An arginine projecting from a helix of the target, a DsrE family protein, marked the binding site. Acidic side chains of the starting design, a 76-residue minibinder, gathered around it, while methionines and other nonpolar target residues lay alongside. Nothing was tested at the bench: all structures and effects on binding were computed.

Target sequence: MEMKKTVFYIITGEMDRARMALMVARRSAEFKRFQDVKVILQGPSEKLLLDENPEIKDNIDFLIKNHNIDSACKFIAEQMNISDPIIKRGVELKPGGERLAALVNDDYVPLVF

Starting binder: SSSDEEVLEEFKKFLEQLDPDAVEEFKKEMKEEGFTEEEFAMALRDPEGFIKLLKKDKKKFEDMMVAFAMAQVASQ

Folding the sequences together gives this model.
Amino acid sequence: MEMKKTVFYIITGEMDRARMALMVARRSAEFKRFQDVKVILQGPSEKLLLDENPEIKDNIDFLIKNHNIDSACKFIAEQMNISDPIIKRGVELKPGGERLAALVNDDYVPLVF
Amino acid sequence: SSSDEEVLEEFKKFLEQLDPDAVEEFKKEMKEEGFTEEEFAMALRDPEGFIKLLKKDKKKFEDMMVAFAMAQVASQ
């Protein structure tokens, strides 16, 4: 059976839930549980990209290095004044809803957090 | 945290409603994450007890959440 592709669409404002979703995405990608893993961060969860907790940084670094982070939402990053640090981290700023639709239309199964 | 409890409650309902046809696939997914046959049997026989085990063991909680994500995607 062909392994499926998934996108972790992380929109929750509950940061412990967002951190858990990120950990699941990292482990899913690291251990190749899916054909491909993408992450879209939209809303308060975008602050994970600036989180100083070493475990969170390690998950983010892994996902960036392996091209698993599709984007963070541009509009929300601008409203929160964190666009520059997100770009410096190596994450693209894009319209989150458009990216979600593009991935779903390319057969990515969405997991919403 | 309350977010962990919400996710575990979703998982508990998944276990309680697990279709007999899906049981073997979910067992395989739990095995992929390192759960034993006895732990799988406990999850089915005593979901409440299994949830308490996950609350006490961060590593098992994380392993289970990966297996749960795999099952959710597979059902699509």
């Amino acid at each position: 059976m062909e392994m499926k592709k998934t996108v972790f669409y992380i929109i929750t404002g509950e940061m412990d839930r967002a951190r858990m979703a990120l950990m699941v995405a990292r482990r899913s990608a690291e251990f190749k549980r899916f054909q491909d893993v993408k992450v879209i961060l939209q809303g308060p969860s975008e602050k994970l990209l600036l989180d100083e907790n070493p475990e969170i940084k390690d998950n983010i670094d892994f996902l960036i290095k392996n091209h698993n982070i599709d984007s963070a939402c541009k509009f929300i990053a601008e409203q929160m004044n964190i666009s520059d640090p997100i770009i410096k981290r190596g994450v693209e700023l894009k319209p989150g809803g458009e990216r979600l639709a593009a991935l779903v239309n390319d057969d990515y199964v969405p997991l919403v957090f | 945290s309350s977010s962990d409890e919400e996710v575990l409650e979703e998982f508990k309902k998944f276990l309680e409603q697990l279709d007999p046809d899906a049981v073997e696939e979910f067992k395989k997914e739990m095995k992929e994450e390192g759960f034993t046959e006895e732990e799988f049997a406990m999850a089915l026989r005593d979901p409440e007890g299994f949830i308490k085990l996950l609350k006490k063991d961060k590593k098992k909680f994380e392993d289970m959440m990966v297996a749960f994500a795999m099952a959710q995607v597979a059902s699509q």

That arginine was target Arg27. The binder's fifth helix ran past it, from target Glu55 to a strand surface bearing Val109 and Leu111. Its first helix faced target Arg17 and Met20, and its second faced target Arg33. Each variant was built on the working design, the best so far.

Compared with the starting design, the binder carrying p.Lys59Asp/p.Gln76Glu showed a predicted loss of affinity. Lys59 had grazed target Arg27, while terminal Gln76 had lain against target Val109 and made a backbone hydrogen bond to Lys4. The variant could not be placed reliably, so contacts offered no explanation.

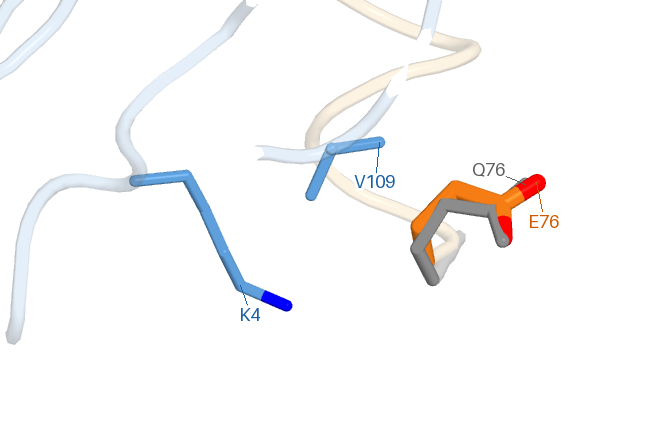
Substitution p.Gln76Glu beside target Lys4 and Val109, with the old side chain gray, the new one orange and target residues blue. Here and below, any dashes link polar atoms that lie close in one sampled model; only those that persist from model to model count as bonds in the text.

When the binder took on p.Ser3Val/p.Met70Val, its modelled engagement was greatly enhanced. In the fifth helix, Val70 kept methionine's contact with target Arg33 and added Phe34, suggesting that a compact nonpolar group fitted well there. Val3, in the first helix, lost serine's contact with target Arg17. Binder Asp4 now formed a salt bridge with Arg17, and binder Glu29 with Arg33. Neither substitution could be credited alone, and both entered the working design.

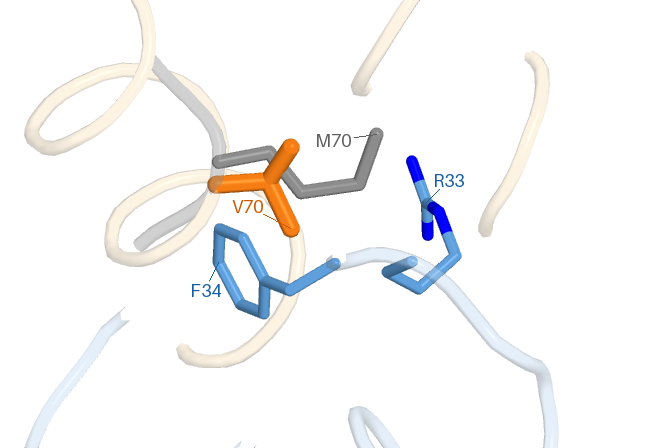
Substitution p.Met70Val beside target Arg33 and Phe34.

The pair p.Glu29Gln/p.Glu33Trp was predicted to be detrimental to binding. These second-helix glutamates had both paired with target Arg33, and Glu33 also with Arg27. Gln29 only brushed Arg33, while Trp33 rested against it and target Phe31. The new packing, and a new salt bridge from binder Glu32, apparently did not repay the lost charges.

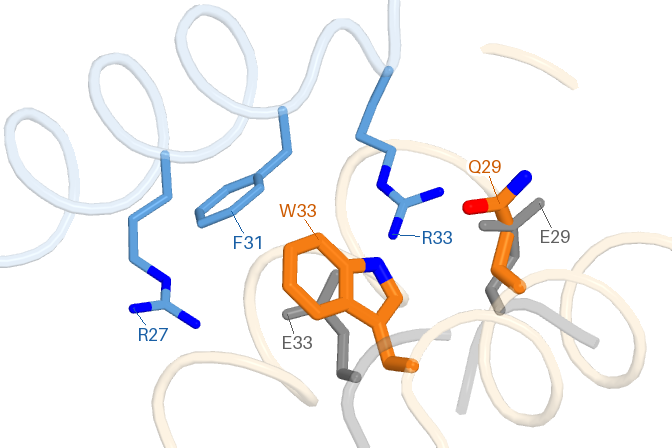
Substitutions p.Glu29Gln/p.Glu33Trp near target Arg27, Phe31 and Arg33.

With p.Glu32Arg, the binder was expected to bind about equally well, and the working design stayed unchanged. Either side chain lay against target Arg33, suggesting that charge mattered little at this second-helix position. Salt bridges from binder Asp4, Glu29 and Glu33 were lost, while Val3 gained contact with target Asp16 and Arg17.

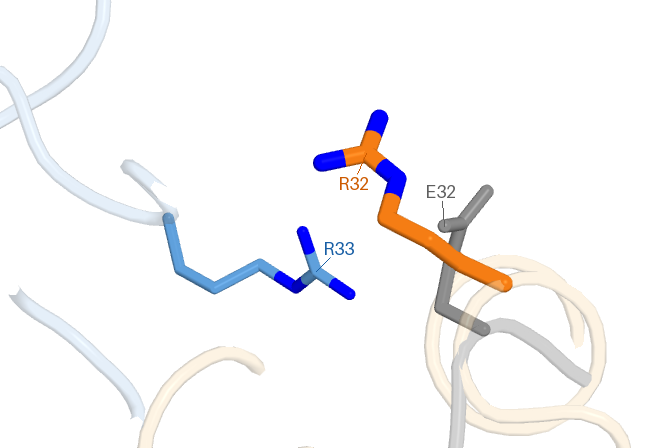
Substitution p.Glu32Arg beside target Arg33.

Against the working design, p.Glu62Met/p.Val66Pro showed a large loss of computed affinity. Glu62 had touched target Met23, and Val66 had nestled against Val24 and Arg27. No dependable arrangement emerged for the variant. Proline lacks the amide hydrogen needed within a helix and may have distorted the fifth, although the methionine could also have contributed.

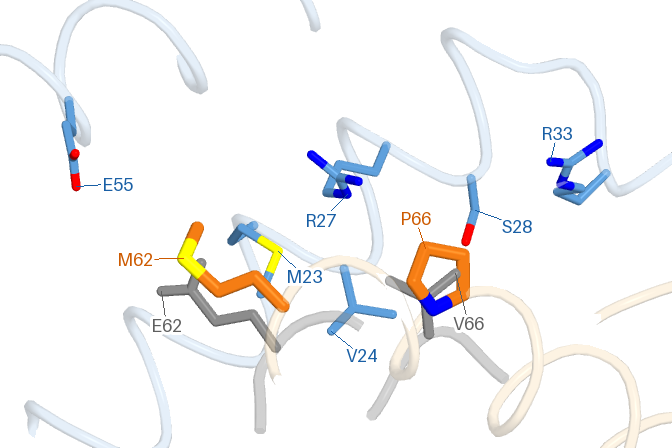
Substitutions p.Glu62Met/p.Val66Pro near target Met23, Val24, Arg27 and Glu55.

Under p.Ala69Met, predicted engagement was essentially preserved. This fifth-helix alanine had skimmed target Val24, Phe34 and Leu111, whereas methionine settled against Val24 and Phe113. There seemed to be room for a longer nonpolar chain but no clear reward, and alanine stayed.

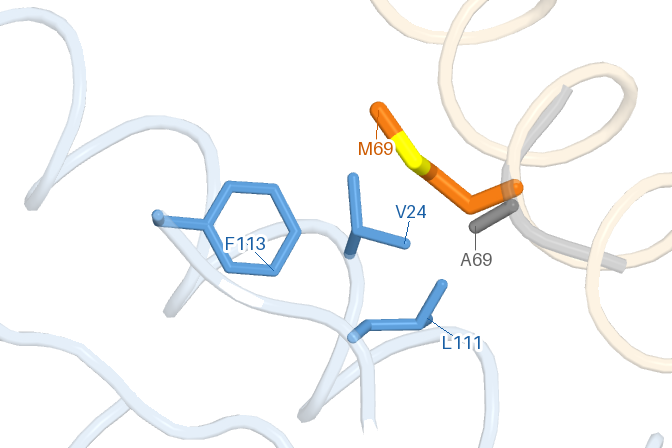
Substitution p.Ala69Met among target Val24, Leu111 and Phe113.

The combination p.Glu62Asp/p.Val70Phe was modelled as strongly detrimental. It shortened the acid lying against target Met23, near Glu55, and put a ring where valine had met target Arg33 and Phe34. Crowding by that ring was plausible, but the complex was too uncertain to show it.

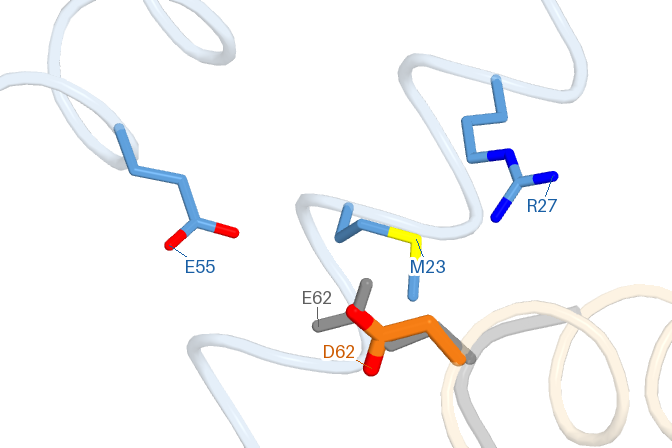
Substitution p.Glu62Asp near target Met23, Arg27 and Glu55.

Given p.Lys58Leu/p.Val73Tyr, the binder was predicted to bind far worse, and it found no credible position on the target. Lys58 had formed a salt bridge with target Glu55, which leucine could not do. Val73 had sat among target Lys4, Thr6, Phe34, Val109 and Leu111, a space perhaps too tight for tyrosine. Either end of the fifth helix could have been responsible.

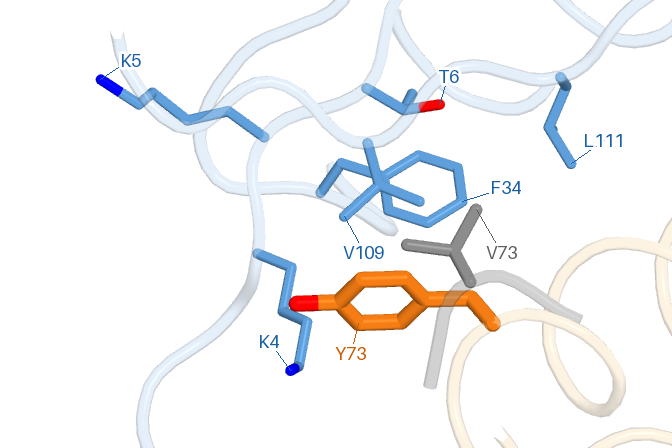
Substitution p.Val73Tyr, laid onto the earlier design's pose, among target Lys4, Thr6, Phe34, Val109 and Leu111.

The binder carrying p.Val70Lys/p.Gln76Phe showed lower computed affinity than the working design. Phe76 retained glutamine's contacts with target Lys4 and Val109. Lys70 still touched target Phe34 but no longer Arg33, which also lost its salt bridge to binder Glu29. Repulsion between lysine and arginine was a reasonable inference.

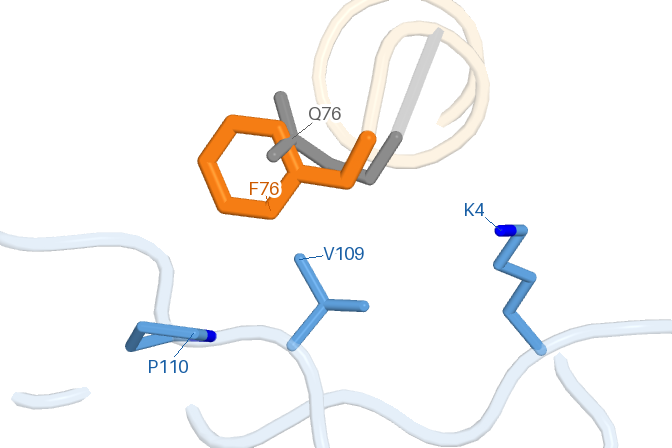
Substitution p.Gln76Phe near target Lys4, Val109 and Pro110.

Once the binder took on p.Ser2Leu/p.Val66Arg, its modelled engagement was severely impaired. Leucine could not supply the side-chain hydroxyl of Ser2, which had hydrogen-bonded to target Asp16. Arginine brought bulk and positive charge to valine's seat beside target Val24 and Arg27. Both explanations remained conjecture, since the variant had no trustworthy binding mode.

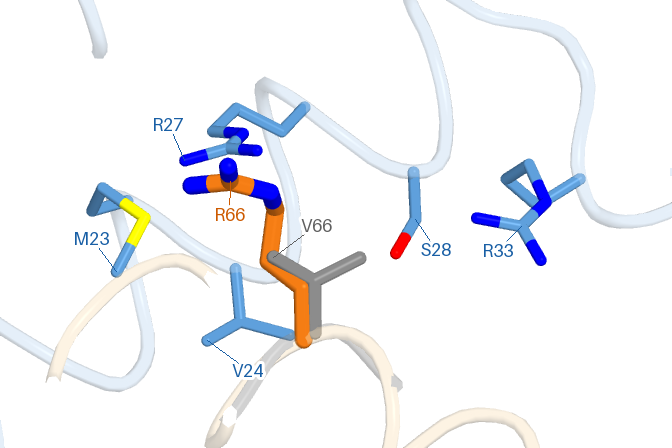
Substitution p.Val66Arg, laid onto the earlier design's pose, near target Val24 and Arg27.

The pair p.Glu32Arg/p.Glu33Asp was predicted to be roughly neutral and was not kept. Arg32 lay against target Arg33 despite their like charges. The shorter Asp33 still paired with Arg33 but no longer with Arg27, so glutamate's full reach appeared dispensable.

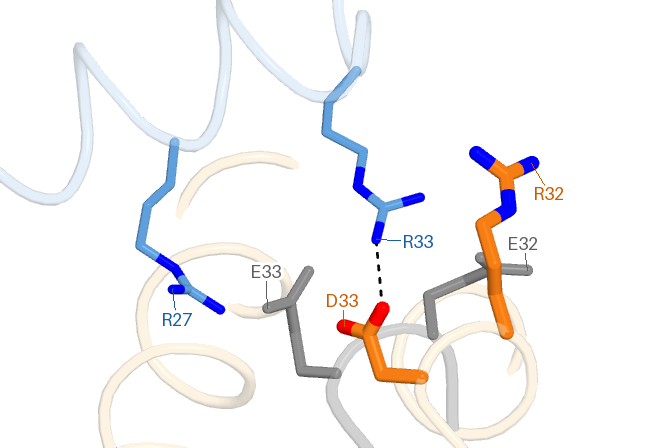
Substitutions p.Glu32Arg/p.Glu33Asp near target Arg27 and Arg33.

With p.Ser1His, the binder was expected to bind worse. The terminal serine had just brushed target Asp16, and histidine made no lasting contact. So small a difference did not explain the result.

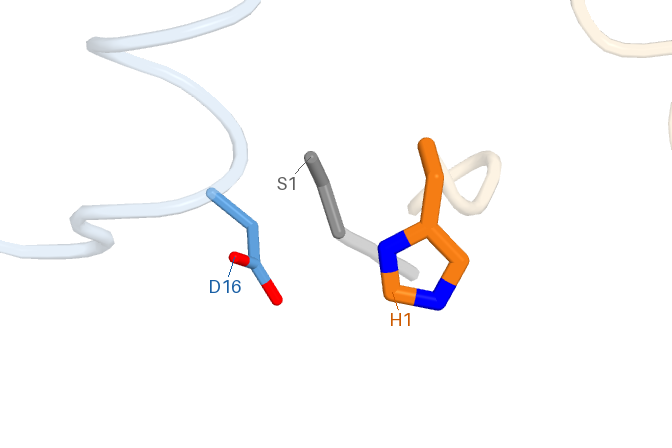
Substitution p.Ser1His near target Asp16.

Relative to the working design, p.Glu29Ala/p.Val66Ala showed a large predicted loss of affinity. Ala29 gave up the salt bridge to target Arg33, although binder Glu32 formed one instead. Ala66 scarcely reached target Val24 and Arg27, probably leaving valine's space underfilled, and binder Phe61 lost contact with target Met20.

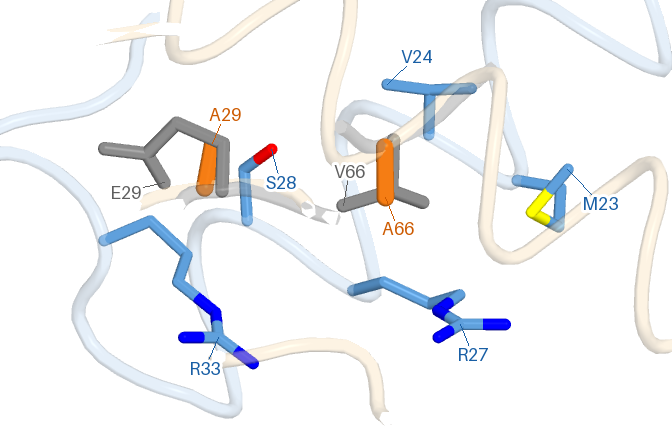
Substitutions p.Glu29Ala/p.Val66Ala near target Val24, Arg27 and Arg33.

With p.Phe61Val/p.Val66Ile in the fifth helix, computed engagement was greatly impaired. Val61 no longer reached target Met20 as phenylalanine had. Ile66 kept contact with target Arg27 but lost Val24, and the salt bridge from binder Glu33 to Arg27 disappeared. Even one extra carbon may have disturbed the fit.

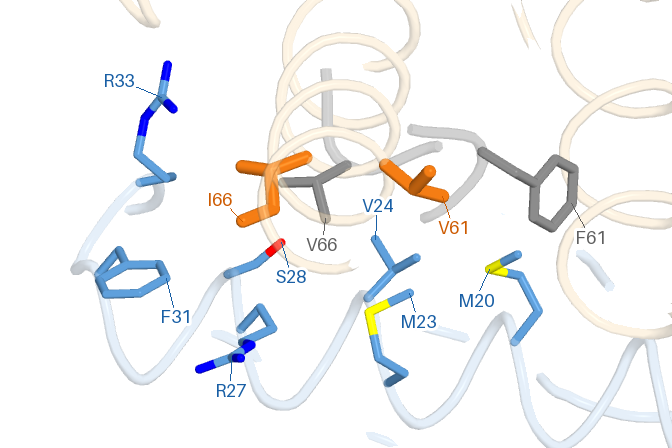
Substitutions p.Phe61Val/p.Val66Ile near target Met20, Val24 and Arg27.

The combination p.Glu29Arg/p.Val66Ile was predicted to be highly detrimental. Arg29 made no stable contact where glutamate had paired with target Arg33. Ile66 again lost target Val24, and binder Glu33 again lost Arg27. The repetition cast suspicion on isoleucine, although it was never tested alone.

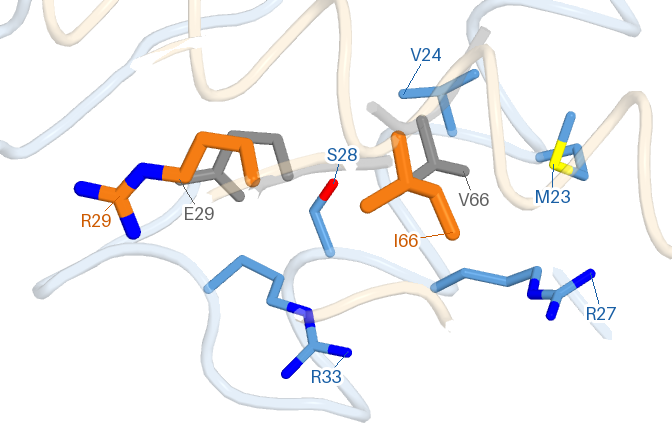
Substitutions p.Glu29Arg/p.Val66Ile near target Val24, Arg27 and Arg33.

Given p.Ile51Phe, the binder was predicted to bind better, and this variant became the working design. Neither side chain at this fourth-helix position steadily touched the target. Target Arg17 gained contact with binder Val3 and lost its salt bridge to Asp4. These shifts did not explain the gain, which may have come from packing within the binder.

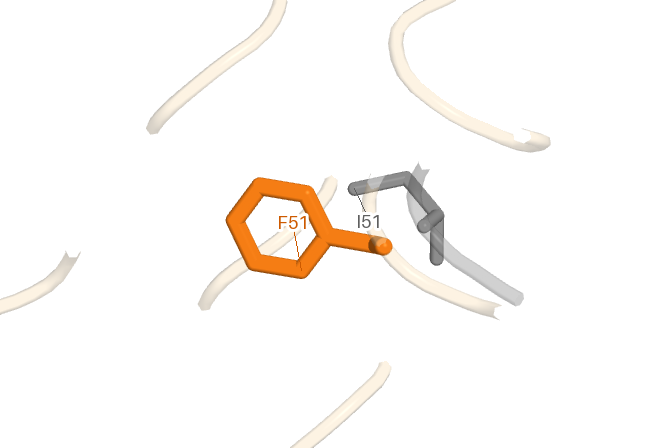
Substitution p.Ile51Phe, with no target residue close enough to be drawn.

Compared with that design, the binder carrying p.Val7Ile/p.Glu62Asp showed a modelled gain in affinity, and both substitutions were kept. Ile7, in the first helix, lay against target Met20 as valine had, perhaps more snugly, while binder Phe61 lost that contact. Asp62 still touched target Met23 near the like-charged Glu55, so contacts did not settle which substitution helped. Tolerance of aspartate here pointed to Phe70 as the likelier cause of the loss with p.Glu62Asp/p.Val70Phe.

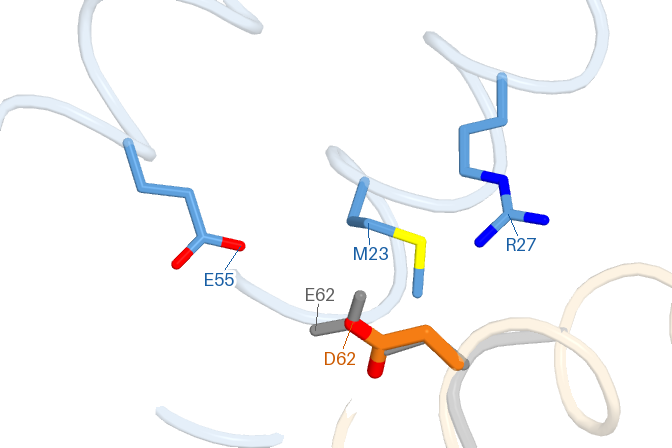
Substitution p.Glu62Asp near target Met23, Arg27 and Glu55.

When the binder took on p.Val3Ile/p.Ile7Gln, its predicted engagement was sharply impaired. Ile3 kept valine's contact with target Arg17 but exchanged Glu14 for Asp16. Gln7 still touched target Met20, though a polar amide was probably a poorer partner for methionine than isoleucine had been.

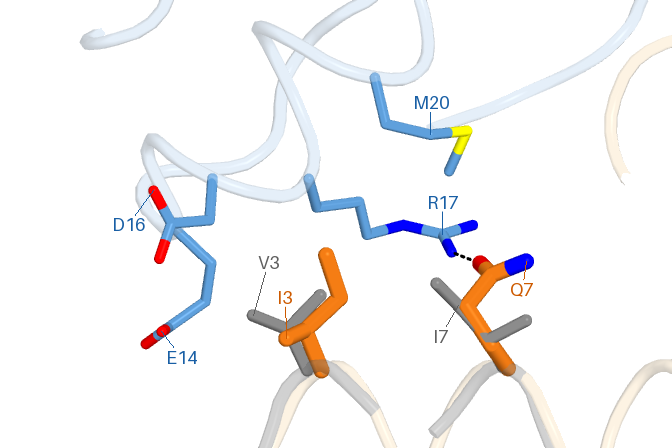
Substitutions p.Val3Ile/p.Ile7Gln near target Glu14, Asp16, Arg17 and Met20.

The best design overall therefore carried p.Ser3Val/p.Val7Ile/p.Ile51Phe/p.Glu62Asp/p.Met70Val. It was predicted to bind far better than the starting design, with a confidently modelled interface.

Final binder: SSVDEEILEEFKKFLEQLDPDAVEEFKKEMKEEGFTEEEFAMALRDPEGFFKLLKKDKKKFDDMMVAFAVAQVASQ

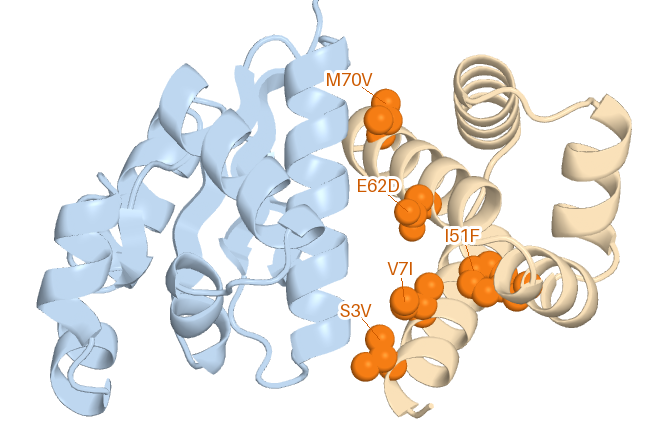
The final complex, with the target pale blue, the binder pale orange and side chains that differ from the start as orange spheres.

The predictions favored a binder whose fifth helix carried compact nonpolar side chains: Val66 against target Val24 and Arg27, Val70 against Arg33 and Phe34, and Val73 against the strand surface around Val109 and Leu111. They also favored nonpolar Ile7 and Met65 on target Met20, Val3 beside target Glu14 and Arg17, and Phe51 away from the interface.

Complementary charges surrounded this core in the favored design. Binder Glu29 and Glu33 faced target Arg33, Glu33 and Asp63 faced Arg27, Glu10 faced Arg17, and Lys58 faced Glu55. Binder positions 32 and 69 accepted other side chains with little predicted effect.

The predictions argued against replacing binder Val66, placing large rings at 70 or 73, adding positive charge at 70, making position 7 polar, or removing the acids at 29 and 33 together. Because these substitutions came in pairs, each individual warning remained an inference.